# A minibinder at the surface of a PASTA domain-containing protein

The target is a PASTA domain-containing protein from Pseudonocardiaceae.

Target sequence: MKTPELVLVPALVGLPAAQAHEVAMAARVVAVDPDPDTPPTVEGTVTAQQPGPGTRVPAGEAVTIWVEPDSGGGGGGGGGNMPRVEPDKPLDGAGAN

Starting binder sequence: SLAEIRRRRRRGQIFPLVYVRTRRRLGPRISPRTQEIAFDISLRVVNELRARGLLMGLTDRDVRRLAREVAREVRRAAAQ

This is the structural model for those sequences.
Amino acid sequence: MKTPELVLVPALVGLPAAQAHEVAMAARVVAVDPDPDTPPTVEGTVTAQQPGPGTRVPAGEAVTIWVEPDSGGGGGGGGGNMPRVEPDKPLDGAGAN
Amino acid sequence: SLAEIRRRRRRGQIFPLVYVRTRRRLGPRISPRTQEIAFDISLRVVNELRARGLLMGLTDRDVRRLAREVAREVRRAAAQ
């Protein structure tokens, strides 16, 4: 009557992606990929979410999750190579030519 | 097989696909009540398909069709 049920966004970061989708559904929210045109990712670990855990939202609200794609090779040490070589936006190696 | 792995992956994610497409068909600004109805109907429909073993083999076209049907039911329920 007044307002629909408000629910708390669960903590999804650190979960396997498949589990994150199930945890979200149980909390009455929906985990979604940032690009709605891609199929949801079920392999990998959730590395970020928006909104954060503990946020009060209406039931059915979408919670965007970012998933690190390579769970098989990258779970414990996947970032072993230099993705963070530069805080710079692009890999500057392609800069001038 | 890789095809079987992809089918299992798709099966585990059918609810978000149906729900997001349903929300898109309902419009950019739906009331919180309509959103809750959309969530509940989408989840019920997907759970019914899961219980009958009908989630395997759903195509993208099938998902779009489901979302269209669910959106119709949501509008009907929201209108009373």
């Amino acid at each position: 009557m007044k307002t629909p049920e408000l629910v708390l966004v669960p903590a999804l970061v650190g979960l396997p992606a498949a589990q994150a989708h199930e945890v979200a559904m149980a909390a009455r929210v929906v985990a979604v990929d940032p690009d709605p045109d891609t199929p949801p990712t079920v392999e990998g670990t959730v590395t970020a979410q928006q909104p954060g855990p503990g946020t009060r939202v209406p039931a059915g609200e979408a919670v965007t999750i970012w998933v690190e794609p390579d769970s098989g090779g990258g779970g414990g040490g996947g970032g072993g190579n230099m993705p963070r070589v530069e805080p710079d936006k692009p890999l500057d190696g392609a800069g001038a030519n | 097989s890789l095809a079987e792995i992809r089918r299992r992956r798709r099966r585990g994610q059918i609810f978000p696909l149906v729900y997001v497409r349903t929300r898109r068909r309902l419009g950019p600004r739906i009331s919180p009540r309509t959103q809750e109805i959309a969530f509940d109907i989408s989840l019920r429909v997907v759970n019914e398909l899961r219980a009958r073993g009908l989630l395997m083999g759903l195509t993208d076209r099938d998902v779009r069709r489901l979302a269209r049907e669910v959106a119709r039911e949501v509008r009907r329920a929201a209108a009373q």

Every structure and outcome described here comes from a model's prediction, and none from an experiment.

## Binder helix 1 and the surface around target Met25

The first variant combines Phe15→Tyr in binder helix 1 with Phe39→Glu in helix 2. Both phenylalanines rest against target Met25 and Val30, and Phe39 also meets target Arg28, Val29 and Gly60. In this binder, the pair sharply reduces predicted binding. The model finds no reliable placement for the variant. A charge on a largely nonpolar patch is a plausible cause, although the two substitutions cannot be separated. The starting sequence remains the working design.

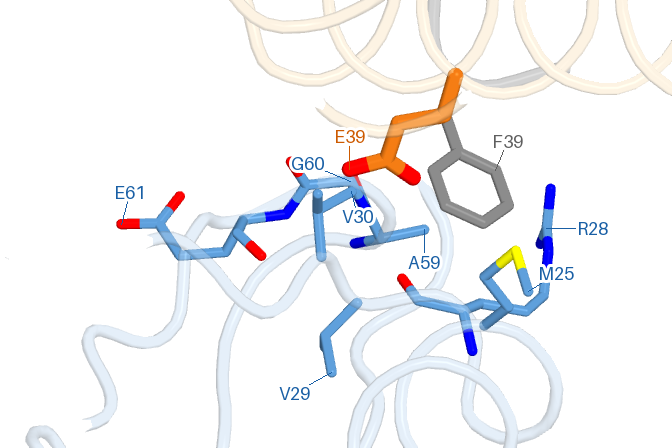
Phe39→Glu, with the variant laid onto the earlier pose near target Met25, Arg28, Val30 and Gly60; the old side chain is gray, the new one orange and the target's residues blue. Dashes in these pictures mark polar contacts in a single prediction; some don't hold up in repeat predictions, and the text doesn't count them.

Val20→Tyr replaces a helix 1 residue that only grazes target Val32. The predicted binding outlook is strongly negative, and valine stays. The tyrosine lies against target Pro36 and hydrogen-bonds to the backbone there and at Asp37, while binder Phe39 loses target Val29. Since contacts are mostly gained, they do not explain the decline.

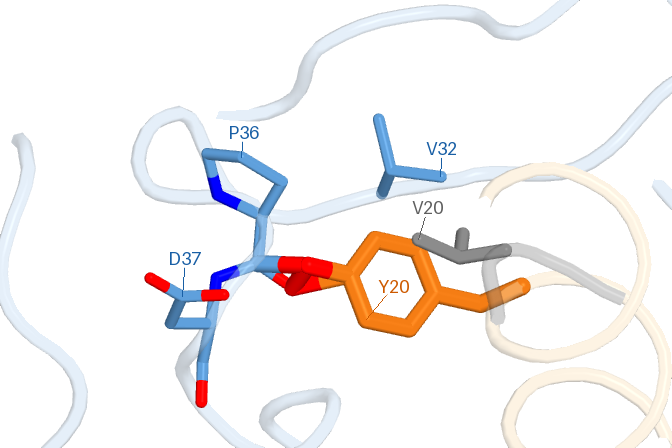
Val20→Tyr beside target Val32, Pro36 and Asp37.

Gly12→Leu adds a side chain at a helix 1 position that has no lasting contact with the target. This variant is predicted to bind the target better, and it becomes the working design. Leucine settles against Ala18, His21 and Glu22 of the target's helix, and binder Gln35 and Glu36 gain hydrogen bonds to the target backbone at Pro58 and Glu5, respectively. The leucine probably fills space that glycine leaves empty, and it may also steady the binder's helix.

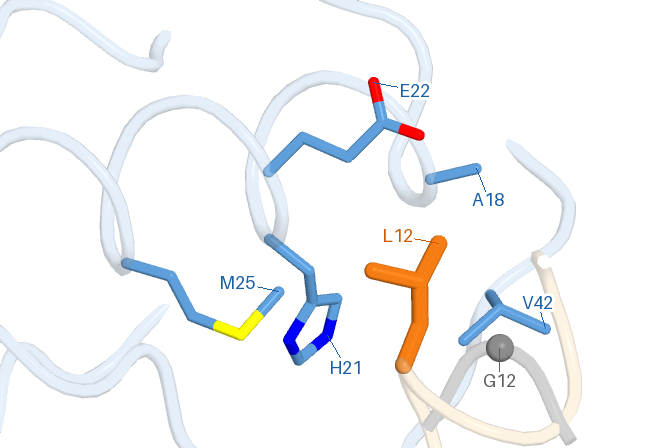
Gly12→Leu beside target Ala18, His21 and Glu22.

Phe15→Arg puts a charged side chain in place of the ring that covers target Met25 and Val30. Per the model, binding moves downward relative to the working design, which is retained. Arginine keeps Met25 but not Val30, the binder shifts, and its Leu12 loses target His21. A flexible, charged group seems a poor substitute for a flat hydrophobic face on this surface.

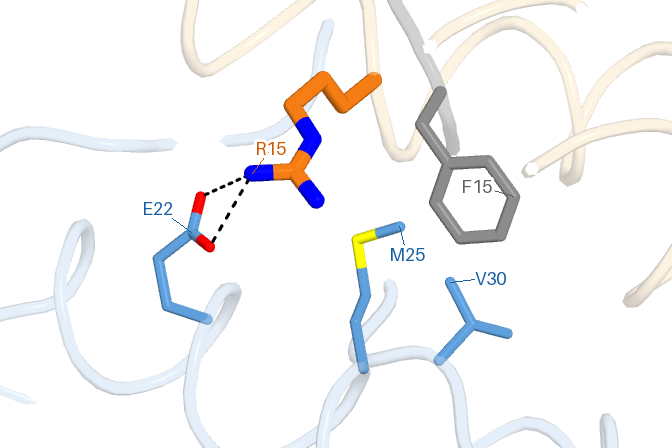
Phe15→Arg beside target Glu22, Met25 and Val30.

Val18→Leu, Val20→Ile and Leu43→Tyr come together. Binder Val18 has no regular partner, Val20 now touches target Pro36, and Leu43 just brushes target Met25. With these substitutions, the modelled complex stays about as stable as before, and they are not adopted. Leu18 remains out of contact, Ile20 reaches target Val32 as well as Pro36, and Tyr43 leans on target Met25. The extra bulk appears to be tolerated without adding anything useful.

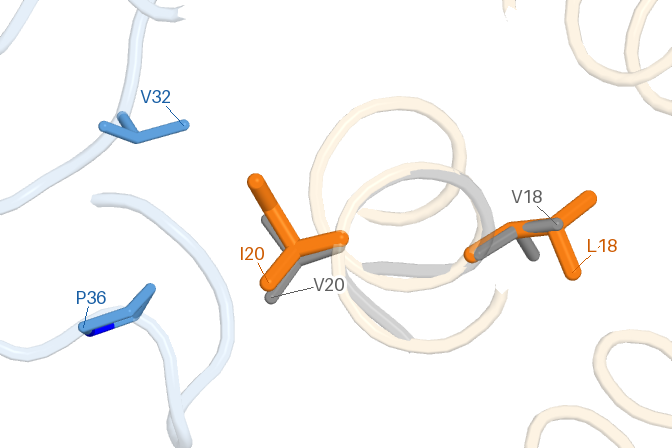
Val20→Ile and Val18→Leu, with the old binder laid onto the new pose and target Val32 and Pro36 drawn.

Phe39→Asp alters only the ring lying against target Arg28, Val30 and Gly60. In this binder, the substitution greatly reduces predicted binding and is set aside. No dependable bound arrangement emerges. Although target Arg28 might seem a partner for an acid, the likelier need is for nonpolar cover over Val30 and Gly60, which a short, strongly hydrated carboxylate cannot supply.

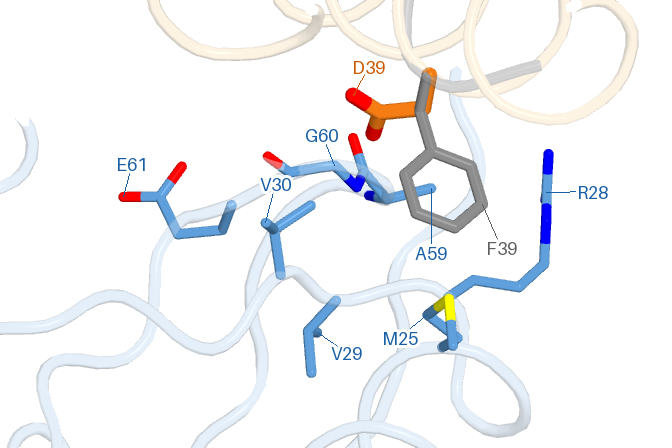
Phe39→Asp, with the variant laid onto the earlier pose near target Arg28, Val30 and Gly60.

## The target's Pro58–Glu61 loop and binder helices 2 and 3

The next variant pairs Phe15→Leu with Gln35→Val. Binder Phe15 covers target Met25 and Val30, while Gln35 lies on target Gly60 and hydrogen-bonds to Glu61 and the backbone of Pro58 and Ala59. The outlook for binding is computed to be much poorer, so neither is kept. Leu15 holds only target Met25, and Val35 touches target Gly60 and Glu61 without hydrogen bonds. Binder Tyr19 also stops resting on Gly60. Either substitution could be responsible, and gains elsewhere, including a salt bridge from binder Arg23 to target Glu61, apparently do not compensate.

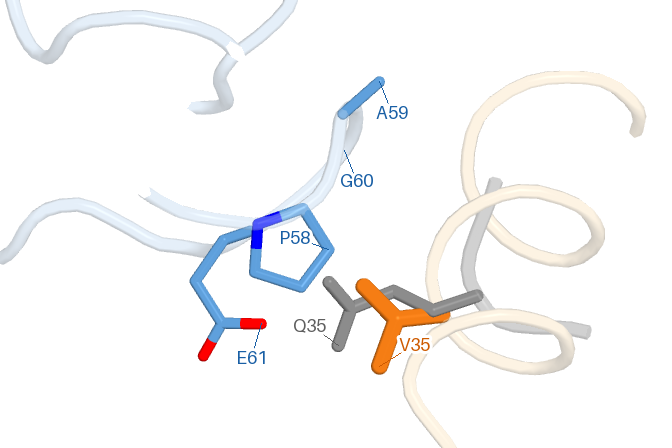
Gln35→Val beside target Pro58, Ala59, Gly60 and Glu61.

Arg64→Glu reverses a charge on binder helix 3, where the arginine makes no persistent target contact. This variant is expected to bind the target about the same, and the working design is unchanged. The glutamate finds no partner either, so the position probably lies too far from the interface to matter.

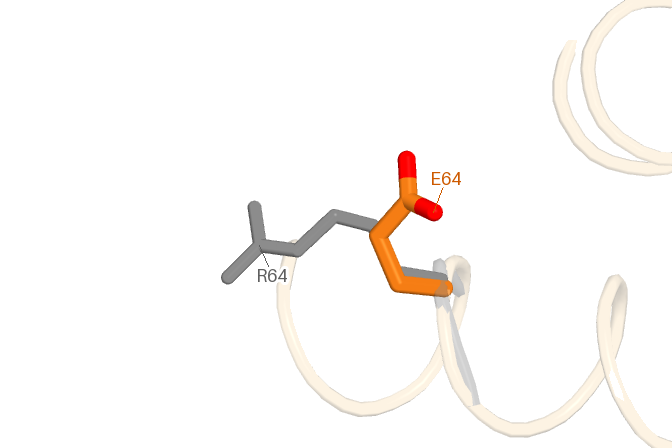
Arg64→Glu, with the old binder laid onto the new pose and no target residue near enough to draw.

Gln35→Lys replaces, on its own, the amide that hydrogen-bonds to target Pro58, Ala59 and Glu61. Per the model, binding moves steeply downward, and glutamine stays. Lysine forms a salt bridge with target Glu61 but gives up the backbone hydrogen bonds. Binder Tyr19 and Leu17 also lose their packing against target Gly60 and Pro40, respectively. The loop appears to need the geometry of an amide, which both donates and accepts hydrogen bonds, more than it needs an opposite charge.

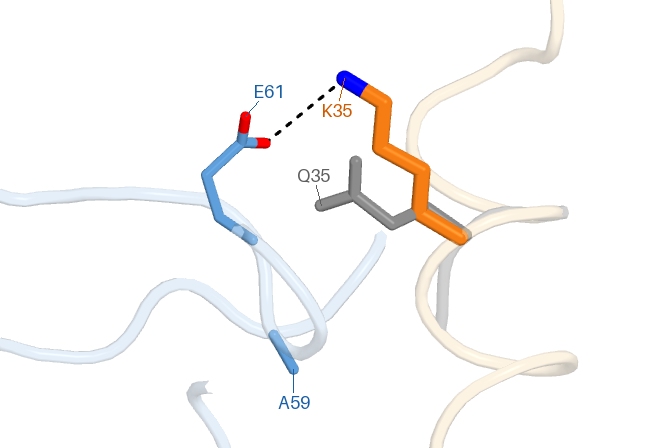
Gln35→Lys, with the old binder laid onto the new pose near target Ala59 and Glu61.

Pro16→Phe and Gln35→Ala change a proline that sits on target Pro40 and the same loop-binding glutamine. Owing to the pair, the predicted complex weakens greatly, and the variant is dropped. Phe16 spreads across target Val30, Val32 and Pro40, but Ala35 scarcely reaches target Ala59, and the binder moves. Loss of the glutamine's hydrogen bonds would fit the other results at position 35, though the large new ring may contribute.

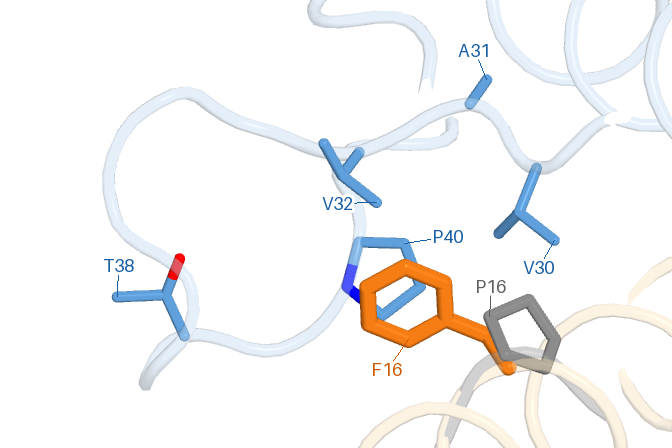
Pro16→Phe, with the old binder laid onto the new pose near target Val30, Val32 and Pro40.

## The charged edges near target Glu5 and Glu43

Ile30→Val and Glu36→Asp each shorten a side chain. Ile30, in a binder loop, has no stable target contact. Binder Glu36 forms salt bridges with target Lys2 and Arg28, touches Ala59, and hydrogen-bonds to the backbone of Glu5 while lying near its negative charge. In this binder, the pair boosts predicted binding, and both substitutions enter the working design. Val30 stays clear of the target, while Asp36 keeps only the bridge to target Arg28 and remains close to Glu5. Binder Phe39 regains target Met25, perhaps reflecting a better seating of helix 2, but other contacts disappear and the gain has no clear structural explanation.

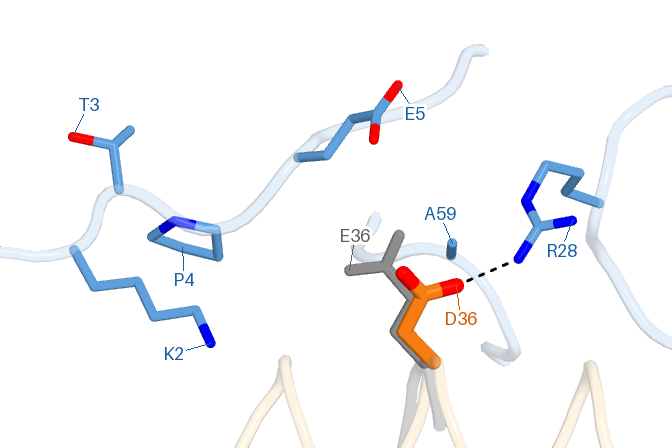
Glu36→Asp beside target Lys2, Glu5, Arg28 and Ala59.

Arg7→Leu, Arg9→Tyr and Gln13→Glu all fall in helix 1. Binder Arg7 has no consistent partner, and Arg9 lies against target Val42 and Glu43, forming a salt bridge with the latter. Binder Gln13 touches target Pro40 and Val42 and hydrogen-bonds to the Pro40 backbone. The predicted binding outlook is positive, and all three are carried forward. Tyr9 gives up the salt bridge but spans target Ala18, Val42 and Glu43; Glu13 keeps only Val42, and Leu7 stays out of contact. Broader coverage by the ring may help, as may less charge repulsion within this arginine-rich helix, but no single substitution can be credited.

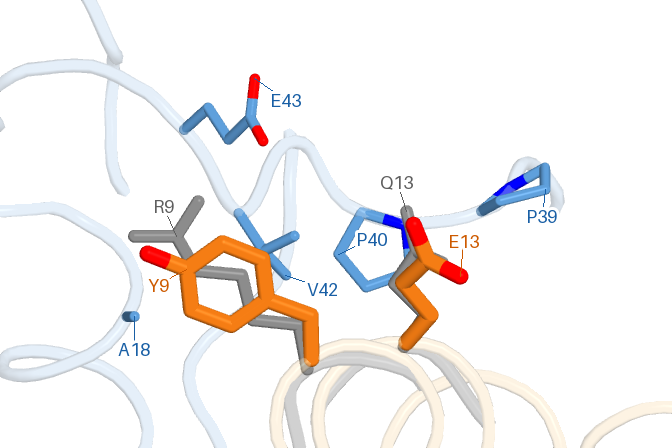
Arg9→Tyr and Gln13→Glu beside target Ala18, Pro40, Val42 and Glu43.

## The patch formed by target Arg28, Val30 and Gly60

Asp36→Trp and Phe39→Ile replace the acid paired with target Arg28 and the ring covering target Met25, Arg28, Val30 and Gly60. This variant is predicted to bind the target far worse and is not kept. The binder changes position, with Trp36 against target Thr3 and Ile39 holding the ring's former partners except Met25. The lost salt bridge, the bulk of tryptophan and the branched shape of isoleucine are all possible causes.

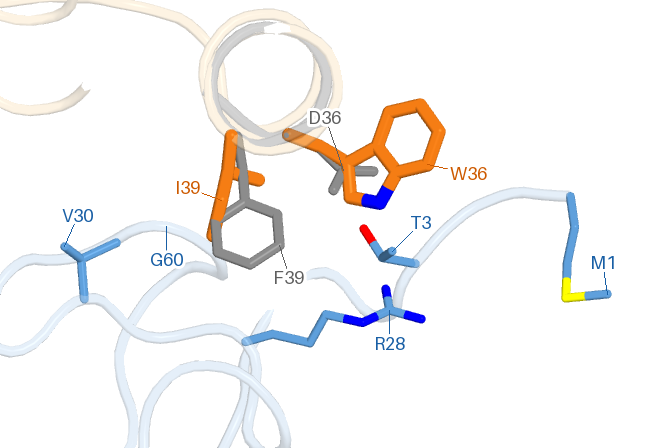
Phe39→Ile and Asp36→Trp, with the old binder laid onto the new pose near target Thr3, Arg28, Val30 and Gly60.

Leu12→Ile and Phe39→Gln alter the leucine on target Ala18, His21 and Glu22 together with that same ring. Per the model, binding falls far below that of the working design, which stands. The variant cannot be placed on the target with any certainty. A polar residue at position 39 is the likely problem, given the aspartate result, but isoleucine branches close to the backbone and may also fit position 12 less well.

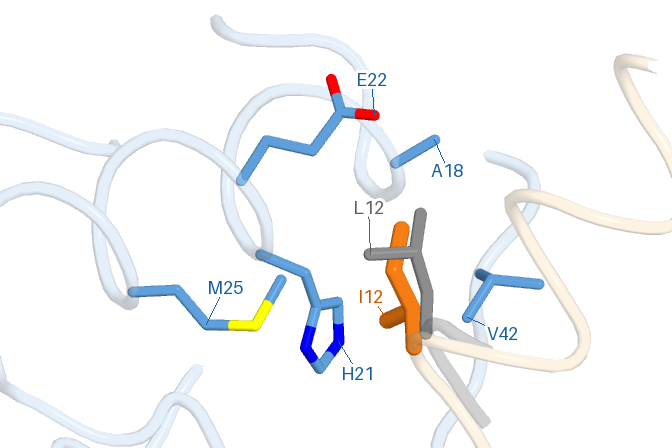
Leu12→Ile, with the variant laid onto the earlier pose near target Ala18, His21 and Glu22.

Phe39→Leu exchanges the ring on target Met25, Arg28, Val30 and Gly60 for a smaller aliphatic group. With this substitution, the modelled complex holds about as well as before, and the working design keeps phenylalanine. Leucine meets target Arg28, Ala59 and Gly60, while binder Arg11 picks up target Met25. This suggests that position 39 needs a suitably shaped hydrophobic side chain, which does not have to be aromatic.

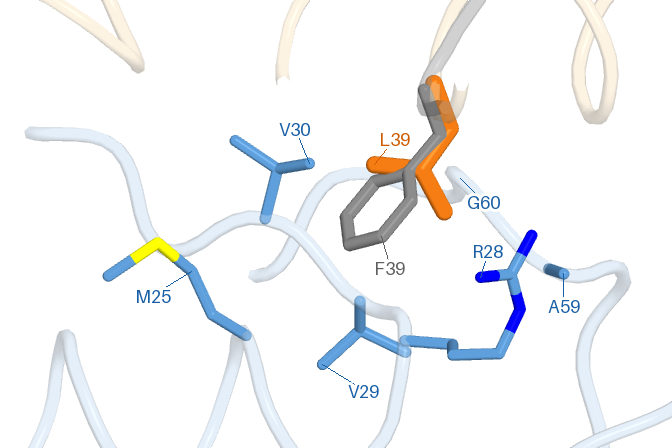
Phe39→Leu beside target Met25, Arg28, Val30, Ala59 and Gly60.

## The target loops around Pro40 and Glu61

Leu12→Val, Pro16→Tyr and Arg33→Gln are made together. Binder Leu12 rests on target Ala18, His21 and Glu22, Pro16 sits on target Pro40, and Arg33 has no lasting contact. In this binder, the combination reduces predicted binding and is left behind. Val12 reaches only target His21, Tyr16 meets target His21, Val32 and Pro40, and Gln33 touches target Pro4. The binder shifts, and its Tyr9, Glu13 and Leu17 lose target Glu43, Val42 and Thr38, respectively. Shrinking one side chain while enlarging another a turn away may unseat helix 1.

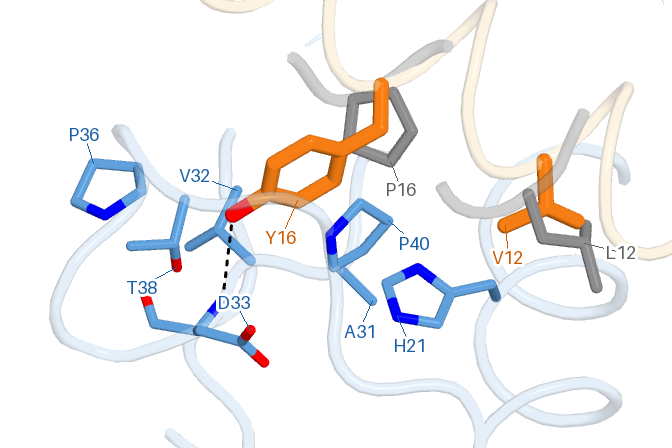
Pro16→Tyr and Leu12→Val beside target His21, Val32 and Pro40.

Arg8→Trp and Glu13→Lys replace an arginine that skims target Glu22 and a glutamate that lies against target Val42. The computed binding outlook is strongly negative, and neither is adopted. Trp8 makes no firmer contact with Glu22, and Lys13 only grazes target Pro40. As the binder moves, its Pro16, Leu17 and Val20 lose target Pro40, Thr38 and Pro36, respectively. Helix 1 seems to lift away from this loop, although which substitution drives the movement is unresolved.

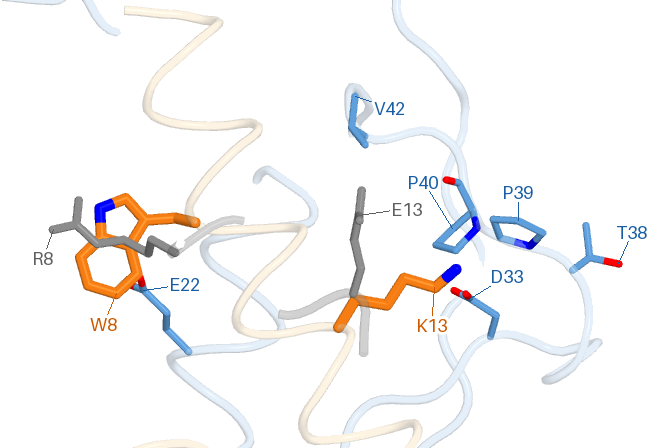
Glu13→Lys and Arg8→Trp beside target Glu22, Pro40 and Val42.

Arg33→Glu, Gln35→Arg and Asp36→Lys rearrange the charges on helix 2. Binder Arg33 has no regular partner, Gln35 lies on target Gly60 and hydrogen-bonds to Glu61 and the Ala59 backbone, and Asp36 pairs with target Arg28 near Glu5. This variant is predicted to bind the target worse and is not retained. Glu33 stays out of contact, Arg35 touches target Gly60 and forms a salt bridge with Glu61, and Lys36 lies against target Glu5. The new ion pair probably fails to repay the lost backbone hydrogen bond and the lost bridge to Arg28.

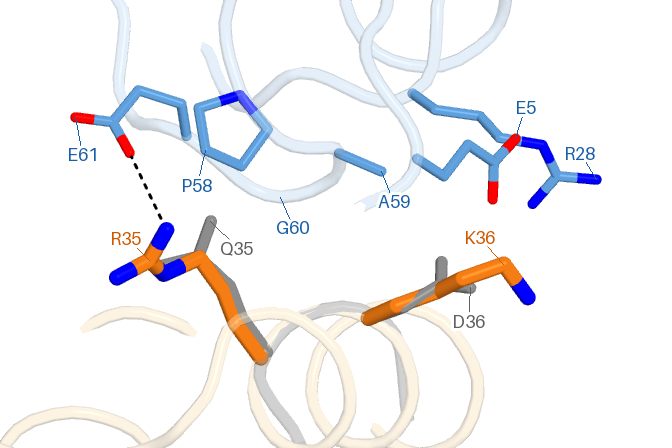
Gln35→Arg and Asp36→Lys beside target Glu5, Arg28, Gly60 and Glu61.

## The interface as a whole

The best design carries Arg7→Leu, Arg9→Tyr, Gly12→Leu, Gln13→Glu, Ile30→Val and Glu36→Asp. It is predicted to bind far better than the starting binder, and its interface is modelled with confidence.

Final binder sequence: SLAEIRLRYRRLEIFPLVYVRTRRRLGPRVSPRTQDIAFDISLRVVNELRARGLLMGLTDRDVRRLAREVAREVRRAAAQ

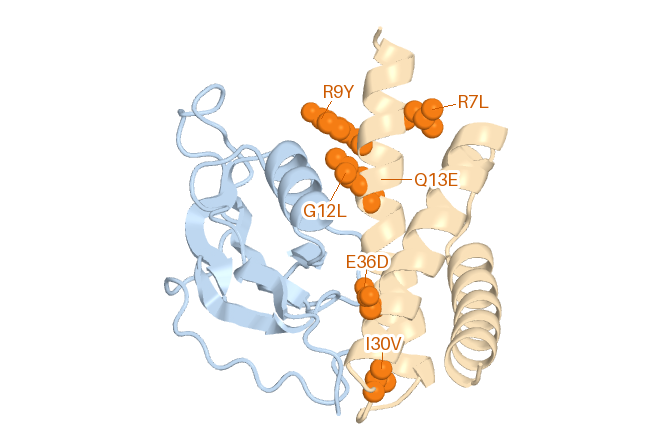
The whole final complex, with the target in pale blue, the binder in pale orange and the side chains that differ from the start as orange spheres.

The predictions favor a hydrophobic center built from binder positions 12, 15 and 39. Leucine at 12 covers target Ala18, His21 and Glu22, and is the only gain traced to a single substitution. Phenylalanine at 15 covers target Met25 and Val30, and either phenylalanine or leucine at 39 serves beside target Arg28 and Gly60.

Next to that center, the predictions favor glutamine at binder position 35, hydrogen-bonded to target Glu61 and the Ala59 backbone; every variant that replaces it fares worse. In the best design, binder Tyr19 bonds to the backbone of target Gly60, and Asp36 and Asp40 pair with target Arg28. Binder Tyr9 and Glu13 meet target Val42, the compact Pro16, Leu17 and Val20 follow the target's Pro36–Pro40 stretch, and binder Arg21 and Arg24 pair with target Asp37. Most of these surrounding positions are never varied alone, so their individual worth is less certain.

The predictions disfavor acidic, and probably other polar, side chains at binder position 39, arginine at 15, tyrosine at 20, and combinations that draw helix 1 away from the target's Pro40 loop. On this target, they favor filling empty space while preserving the existing fit, and an added salt bridge or larger ring is no assurance of improvement.